# Reading a nanobody interface on a stress-response A/B barrel protein

Target sequence: MIPNAKGADVSSISAAQRLNDELRAVGVERFTASDYKPGVVRHIVLFRYQDTVTAAQRQEITQRFLSLQKSQRNGARYIVSIDEGLQSSGEKADQGLQQGFLVTFRSEGDRNFYVGQPIVADPNFYDANHQAFKDFVGPLLARQGVLVFDYTVDQTASGA

Starting nanobody sequence: QVQLQESGGGLVAAGGSLRLSCAASGNTSDILITGWYRQAPGKERELVASIFSFGKTHYADSVKGRFTISRDNAKNTVYLAMASLKPEDTAVYYCAAQLLGYYPGKFNSPSAYQYWGQGTQVTVSS

The two are predicted to dock like this:
């Protein structure tokens, strides 16, 4: 940060641009390494399905998404957990999204490996099981029927 | 279960072309990656090319620009089109498949593949 490395201009660039800049700076092997930027990373995925999608199809989507937790790299599982559930807030602030998935990783590197495209294009450095799932589910989602929100946990408030 | 059967091998002169086929049967909708490997006498199996269920392809450096992998989903068949063949390409060529699920290692490692065909011989004469 030139004027003050404390992020005076960081808020003006997108997460995608920042991740592309990181990839260029450290290279794809480091960017996707399991020890790259350790910490709890939450990857939130919310779906709205096309009206023609049946209950059986939603069940298949759910089971395939959950099965991604078993995906391995270098002979070991790397995804901490995947939780799912249906939208049940009555606050009328869901934007029509119907089902949520929360994927948890131990590092930004594991998240970068899992997410893959569009940032990581080389299949040596992303989870092909996840890419196959995206191809399966994509045609079943409504237009603009996906929200993805990632954060690395900065602080946790807990008490009991 | 997936069964794989290679065909299309044979004897070809240097500079020639050959097309290998890998026909898959069984639970073929579960295939994540189909790969072509080759093994020359006294050498280890090495990856030649692979194709993912989502269409991405990968080639060993030694065959880039000369070999093309492709898939016909209607026939459950993966092809390896080999052009500009060299005597160094002489080997038994194996088709292998990895199913959806675990990666036990890198996708280009033979140990990542659960199913293997019996192989087809390619011999390139000088």
């Amino acid at each position: 940060m030139i004027p003050n490395a404390k992020g005076a201009d960081v808020s003006s660039i997108s997460a995608a641009q920042r991740l592309n800049d990181e990839l260029r700076a450290v290279g794809v092997e480091r960017f996707t390494a399991s020890d790259y930027k350790p910490g709890v990373v939450r990857h939130i995925v919310l779906f709205r399905y096309q009206d023609t999608v049946t209950a059986a199809q939603r069940q298949e989507i759910t089971q395939r998404f959950l099965s991604l937790q078993k995906s391995q790299r270098n002979g070991a599982r790397y995804i901490v957990s995947i939780d799912e559930g249906l939208q049940s807030s009555g606050e009328k602030a869901d934007q029509g999204l119907q089902q949520g998935f929360l994927v948890t990783f131990r590092s930004e590197g594991d998240r970068n490996f899992y997410v893959g495209q569009p940032i990581v294009a080389d299949p040596n450095f992303y989870d092909a099981n996840h890419q196959a799932f995206k191809d399966f589910v994509g045609p079943l989602l409504a237009r603009q029927g996906v929200l993805v929100f990632d954060y690395t946990v900065d602080q946790t408030a807990s008490g009991a | 279960q997936v069964q794989l059967q290679e065909s299309g091998g044979g004897l070809v002169a240097a500079g020639g072309s050959l097309r290998l086929s890998c026909a898959a049967s069984g639970n073929t909708s579960d295939i994540l990656i189909t790969g072509w490997y080759r093994q020359a006498p006294g050498k280890e199996r090495e990856l030649v090319a692979s194709i993912f269920s989502f269409g991405k392809t990968h080639y060993a450096d030694s065959v880039k620009g000369r070999f093309t992998i492709s898939r016909d989903n209607a026939k459950n068949t993966v092809y390896l089109a080999m052009a500009s063949l060299k005597p160094e390409d002489t080997a038994v060529y194996y088709c292998a498949a990895q199913l959806l699920g675990y990666y036990p290692g890198k996708f280009n490692s033979p140990s990542a593949y659960q199913y293997w065909g019996q192989g087809t011989q390619v011999t390139v004469s000088s």

The target is a stress-response A/B barrel domain-containing protein from Pseudomonadota. The nanobody starts out against a target loop containing A121, P123, N124 and Y126, and the adjoining helix containing A128, N129, Q131 and A132. Numbering runs sequentially along each chain, without an antibody scheme.

The structures and binding effects described here are plausible, but all are computed and none is measured. Every edit is to the nanobody, and each candidate is compared with the baseline, the best design so far.

## Contacts along the target's loop and helix

In CDR2, K56 hydrogen-bonds to the backbone of target A121 and lies against P123. What does K56Y do?

Prediction: Binding is essentially unchanged, and the baseline stays. Tyrosine gives up the hydrogen bond but still meets P123, so that bond seems dispensable.

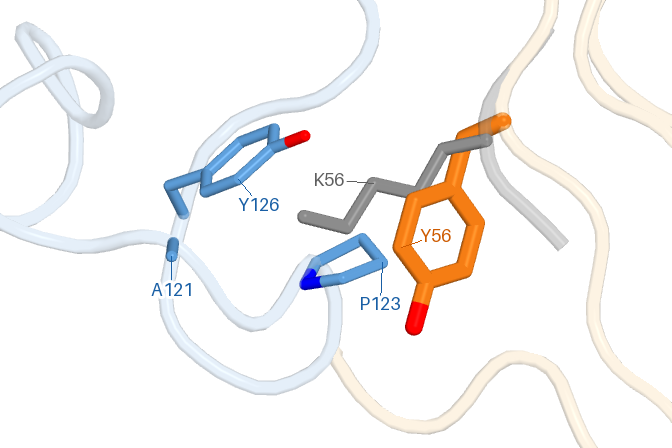
K56Y beside target A121, P123 and Y126, with the old side chain gray, the new one orange and target residues blue. The close-ups each come from a single predicted structure, whose polar contacts are dashed; only those that persist from model to model count as bonds in the text.

F54 rests on target Y126, A128, Q131 and A132, Y103 on A128, and N108 has no stable contact. How do F54S, Y103R and N108A fare together?

Prediction: A large loss, with no reliable placement on the target. Removing two aromatic rings probably strips away nonpolar packing, though the edits cannot be judged separately.

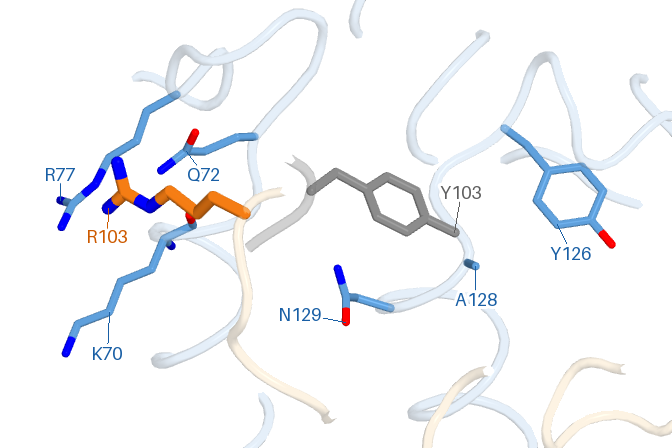
Y103R with target K70, Q72, A128 and N129.

L32 in CDR1 sits against target A128 and N129. What follows from L32I?

Prediction: Binding is predicted to be far weaker, and the complex becomes uncertain. Isoleucine is just as nonpolar but branches nearer the backbone, suggesting that shape matters here.

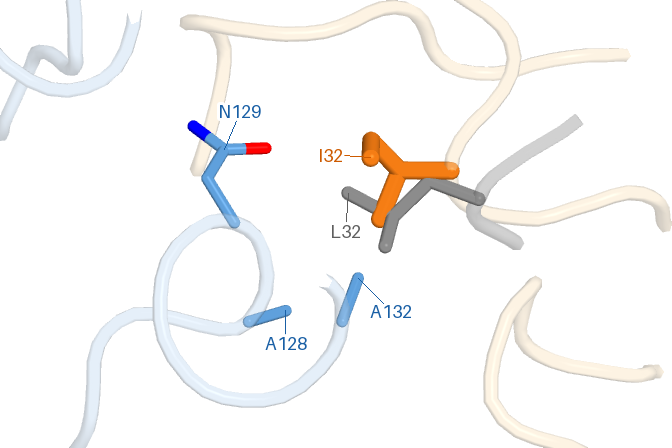
L32I near target A128, N129 and A132.

L32 and Y103 both touch target A128, while F107 meets N124. What about L32F, Y103G and F107N?

Prediction: The set is predicted to impair binding severely, leaving no dependable binding mode. Crowding at 32 or the loss of either CDR3 ring could be responsible.

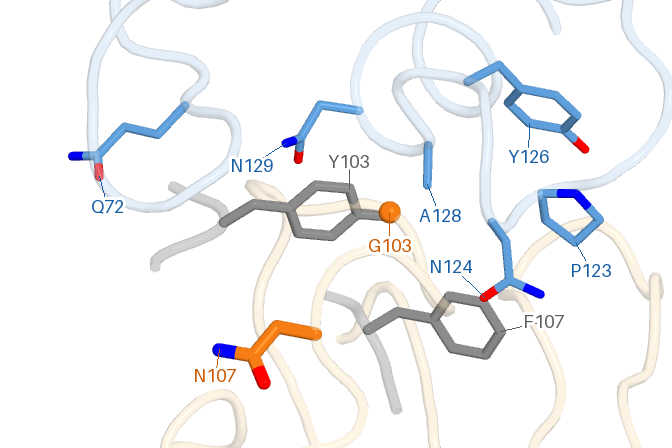
Y103G and F107N with target P123, N124 and A128.

K56 contacts target A121 and P123, H58 grazes N124, and the G101 backbone hydrogen-bonds to N129. How do K56R, H58N and G101T compare with the baseline?

Prediction: A large loss, without a well-defined complex. Branched threonine might disturb the backbone at 101, but the other edits may also contribute.

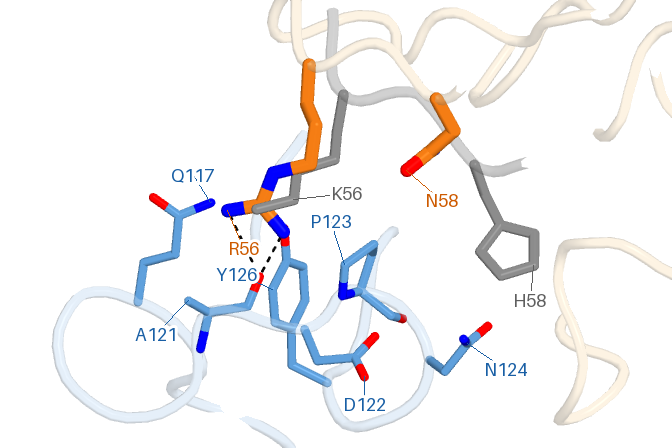
K56R and H58N near target A121, P123 and N124.

F52 in CDR2 lies across target P123 and A128. What is the effect of F52P?

Prediction: This candidate is predicted to bind much more weakly, and its position is unresolved. Proline removes the aromatic surface and restricts the backbone, either of which could unsettle CDR2.

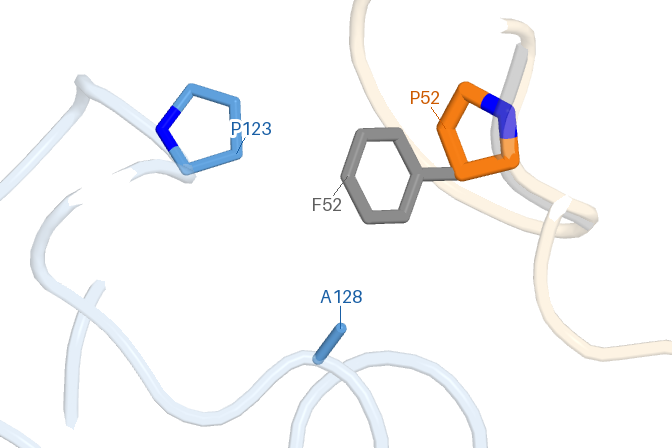
F52P beside target P123 and A128.

## CDR3 and its neighbors

N108 makes no lasting contact with the target. What does N108D change?

Prediction: There is no appreciable gain or loss, so N108 stays. The aspartate only brushes target N124, probably too peripheral a contact to matter.

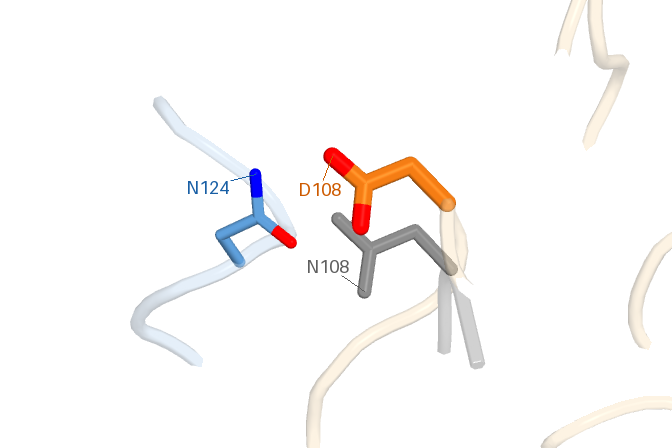
N108D near target N124.

G101 hydrogen-bonds to target N129 through its backbone. What happens with G101F?

Prediction: A gain, and this becomes the baseline. The hydrogen bond survives, and the new ring settles against target S67, L68, K70 and N129. The nanobody shifts, bringing Y103 against S71. The likely benefit is that phenylalanine covers surface glycine cannot reach, including nonpolar parts of L68 and K70.

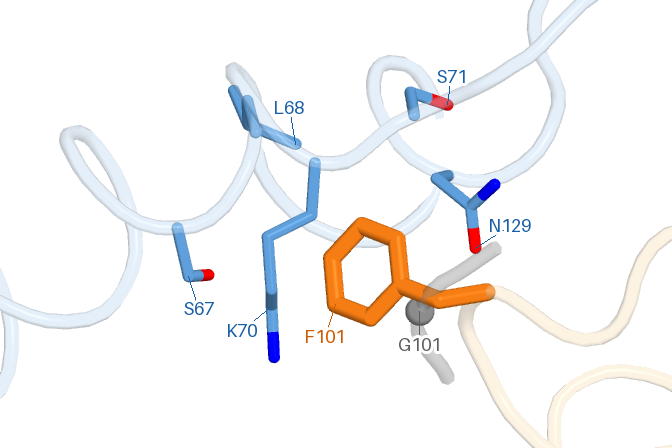
G101F with target S67, L68, K70, S71 and N129.

F54's patch now includes target D135, and L100 skims N129 and A132. Y103 meets S71 and Q72 and hydrogen-bonds to the K70 backbone. How do F54D, L100R and Y103V fare?

Prediction: A large loss, with no credible docking arrangement. Aspartate at 54 may be repelled by D135, and valine cannot make tyrosine's side-chain hydrogen bond, but neither effect is isolated.

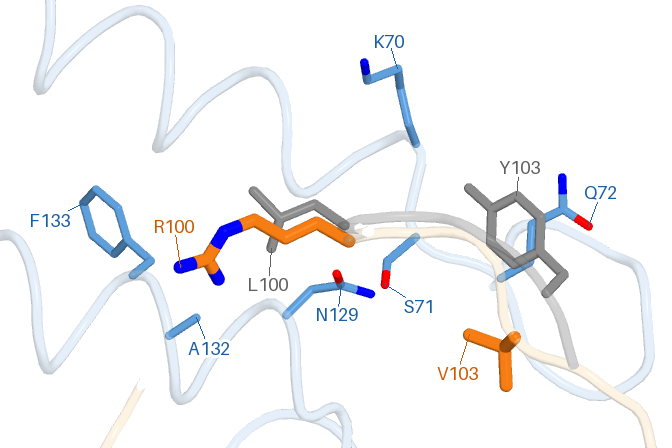
Y103V and L100R near target K70, S71, Q72, N129 and A132.

K56 still bonds to the target's A121 backbone and touches P123. What does K56Y do alongside F101?

Prediction: Binding is about level, and the edit is not kept. Y56 retains only the P123 contact, while Y103 gains a hydrogen bond to the backbone of target S71, to no evident net benefit.

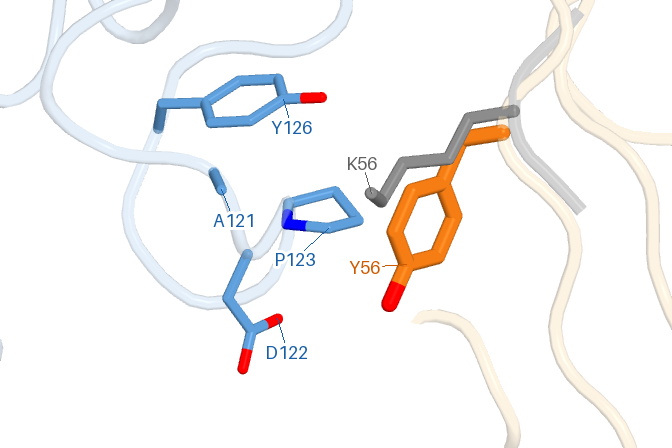
K56Y with target A121, D122, P123 and Y126.

L32 touches target A128, F101 spans S67, L68, K70 and N129, and F107 meets P123 and N124. What comes of L32F, F101E and F107Y?

Prediction: These edits are predicted to impair binding greatly, and no trustworthy complex emerges. Glutamate may be costly to bury where the ring sat, although L32F is also suspect.

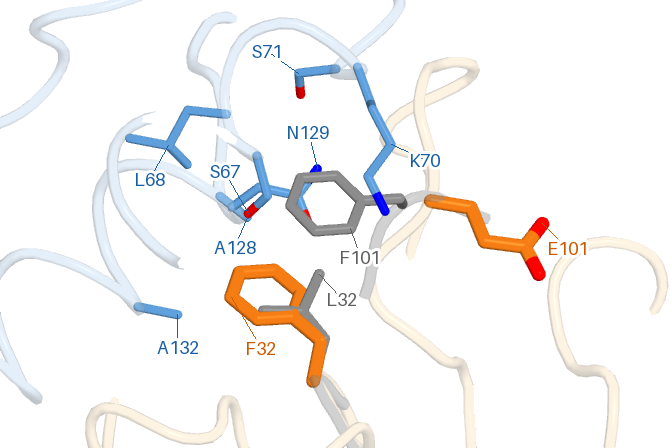
F101E and L32F near target S67, L68, K70, A128 and N129.

## The CDR2 and CDR3 faces

F54 covers its patch from target Y126 to D135, K106 grazes N124, and F107 rests on P123 and N124. What do F54Y, K106N and F107L do?

Prediction: Binding is predicted to weaken sharply, with the nanobody's placement in doubt. An added hydroxyl may fit poorly at 54, or leucine may not replace the flat ring at 107.

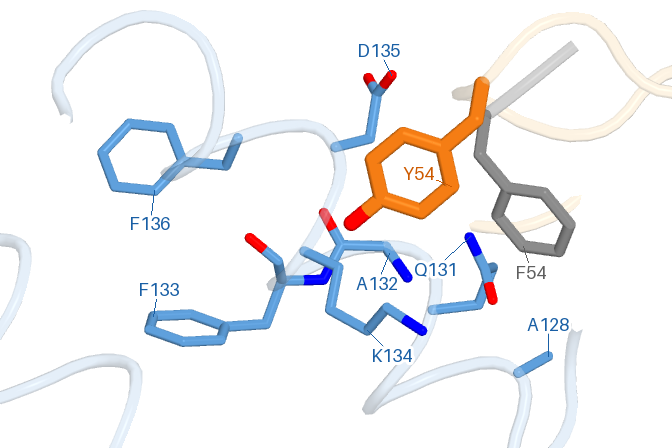
F54Y beside target A128, Q131, A132 and D135.

K56 contacts target A121 and P123, P104 has no regular partner, and K106 just reaches N124. How do K56Y, P104R and K106R fare?

Prediction: The candidate is predicted to bind more tightly, and all three edits enter the baseline. Y56 lies on P123, R104 makes no stable contact, and R106 only grazes N124. Y103 trades target S71 for N74 and G75, and F107 leaves P123. Since K56Y alone is neutral, the arginines or the combination probably matter, but the contacts do not show how.

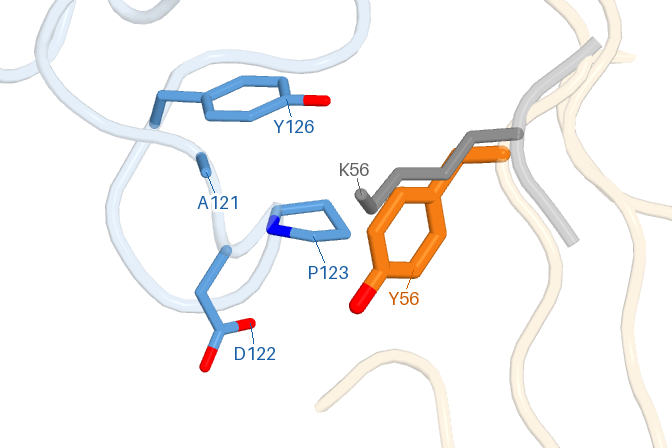
K56Y near target A121, D122, P123 and Y126.

L32 remains against target A128. What does L32Y do?

Prediction: A large loss, with no settled binding mode. Together with L32I, this suggests a snug space that suits leucine's particular shape.

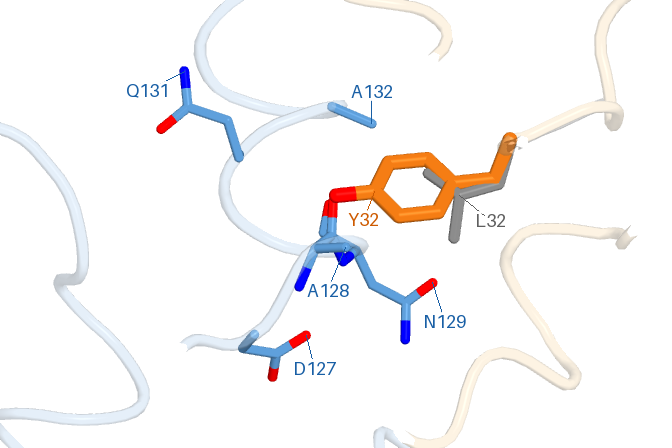
L32Y with target A128, N129, Q131 and A132.

S53 skims target A132 and D135, Y56 rests on P123, and F101 contacts S67, L68, K70, S71 and N129. What about S53I, Y56I and F101Y?

Prediction: The candidate is predicted to bind far more weakly and cannot be placed reliably. Extra bulk at 53 or a buried hydroxyl at 101 could be the cause, and Y56I may contribute.

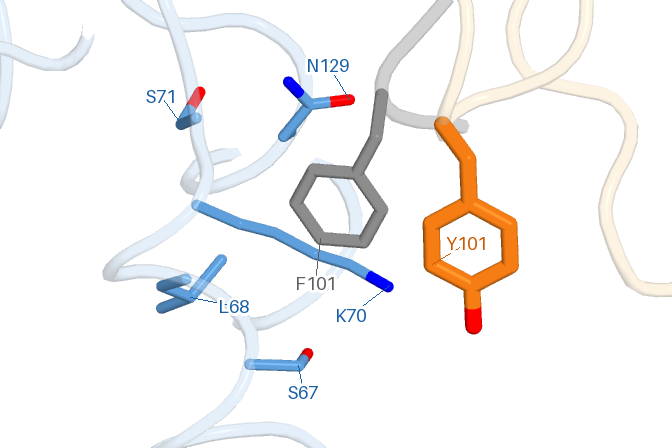
F101Y beside target S67, L68, K70, S71 and N129.

F54 holds its patch around target A128 and A132, Y103 meets N74 and G75, and F107 meets N124. What follows from F54L, Y103W and F107V?

Prediction: A large loss, leaving the complex poorly defined. All the replacements are hydrophobic, so that property alone appears insufficient without matching size and shape.

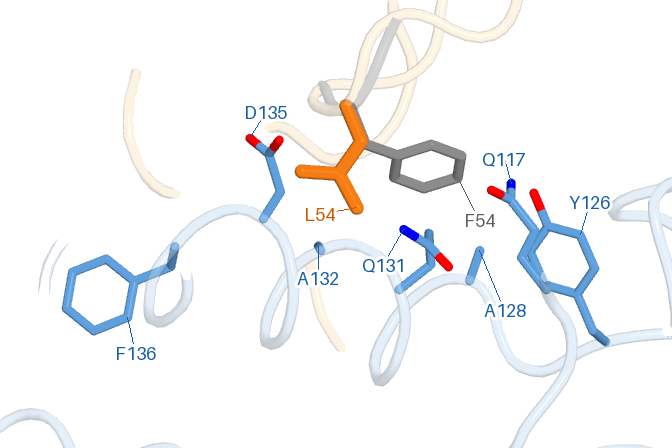
F54L with target Y126, A128, Q131, A132 and D135.

Y56 touches target P123, L100 brushes N129 and A132, and F101 fills its site by L68. How do Y56K, L100I and F101G fare?

Prediction: They are predicted to impair binding heavily, and no convincing arrangement remains. Undoing the helpful G101F is a likely cause, though the other edits cannot be cleared.

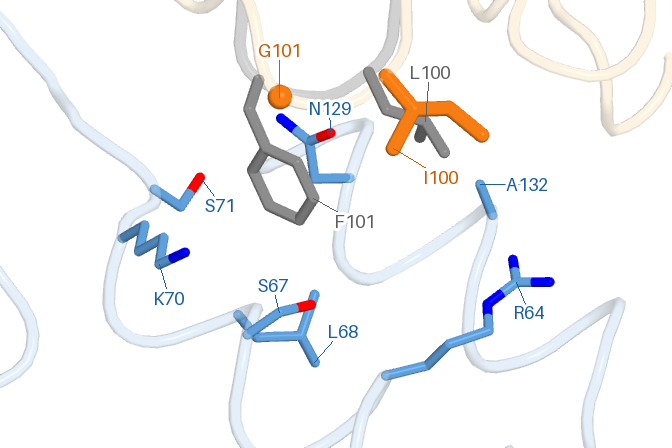
F101G and L100I near target S67, L68, K70, N129 and A132.

H58 in CDR2, and Q98 and Y102 in CDR3, have no consistent target contacts. What do H58Y, Q98T and Y102K do?

Prediction: They are predicted to improve binding, and all are kept. None of the new residues steadily touches the target. However, Y103 moves from target N74 and G75 back to A128, and F107 regains P123 and forms a backbone hydrogen bond to N124. An indirect effect on loop shape is plausible, with no single edit identifiable as the cause.

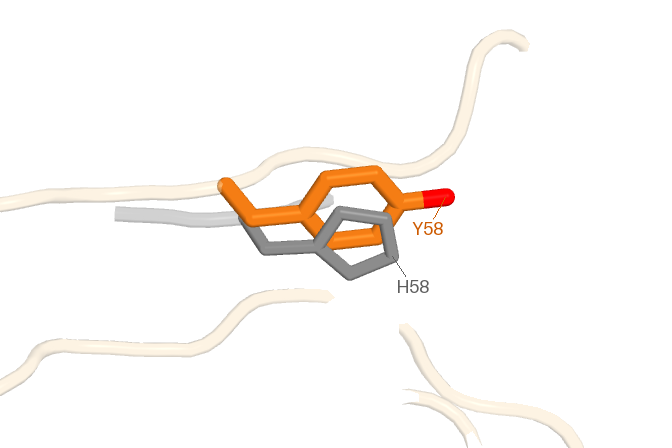
H58Y, with no target residue near enough to be drawn.

## The interface as a whole

This last baseline is the best design overall, carrying K56Y, H58Y, Q98T, G101F, Y102K, P104R and K106R. It has a confidently modelled interface and is predicted to bind far more tightly than the starting nanobody.

Final sequence: QVQLQESGGGLVAAGGSLRLSCAASGNTSDILITGWYRQAPGKERELVASIFSFGYTYYADSVKGRFTISRDNAKNTVYLAMASLKPEDTAVYYCAATLLFKYRGRFNSPSAYQYWGQGTQVTVSS

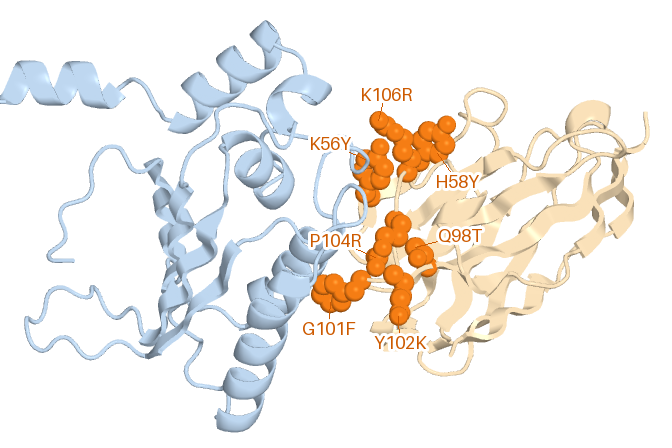
The final complex, with the target pale blue, the nanobody pale orange and side chains that differ from the start as orange spheres.

The predictions favor closely fitted nonpolar side chains, mostly aromatic. The clearest cases are phenylalanine at nanobody position 101, covering target S67, L68, K70 and S71 while its backbone bonds to N129; leucine at 32, against A128; and F52, bridging P123 and A128. They also favor keeping F54 on the patch from target Y126 to D135, Y103 on A128, and F107 on P123 and N124, although these are changed only in combinations.

The edges appear more tolerant. Position 56 accepts lysine or tyrosine against target P123, and 108 accepts asparagine or aspartate. In the final model, L100 adds contact with target N129, and R106 with N124 and F125.

The predictions argue against isoleucine or aromatic rings at 32, proline at 52 and, less conclusively, small or charged replacements for the central aromatic residues. Even an added hydroxyl or a similar hydrophobic side chain should not be assumed to fit.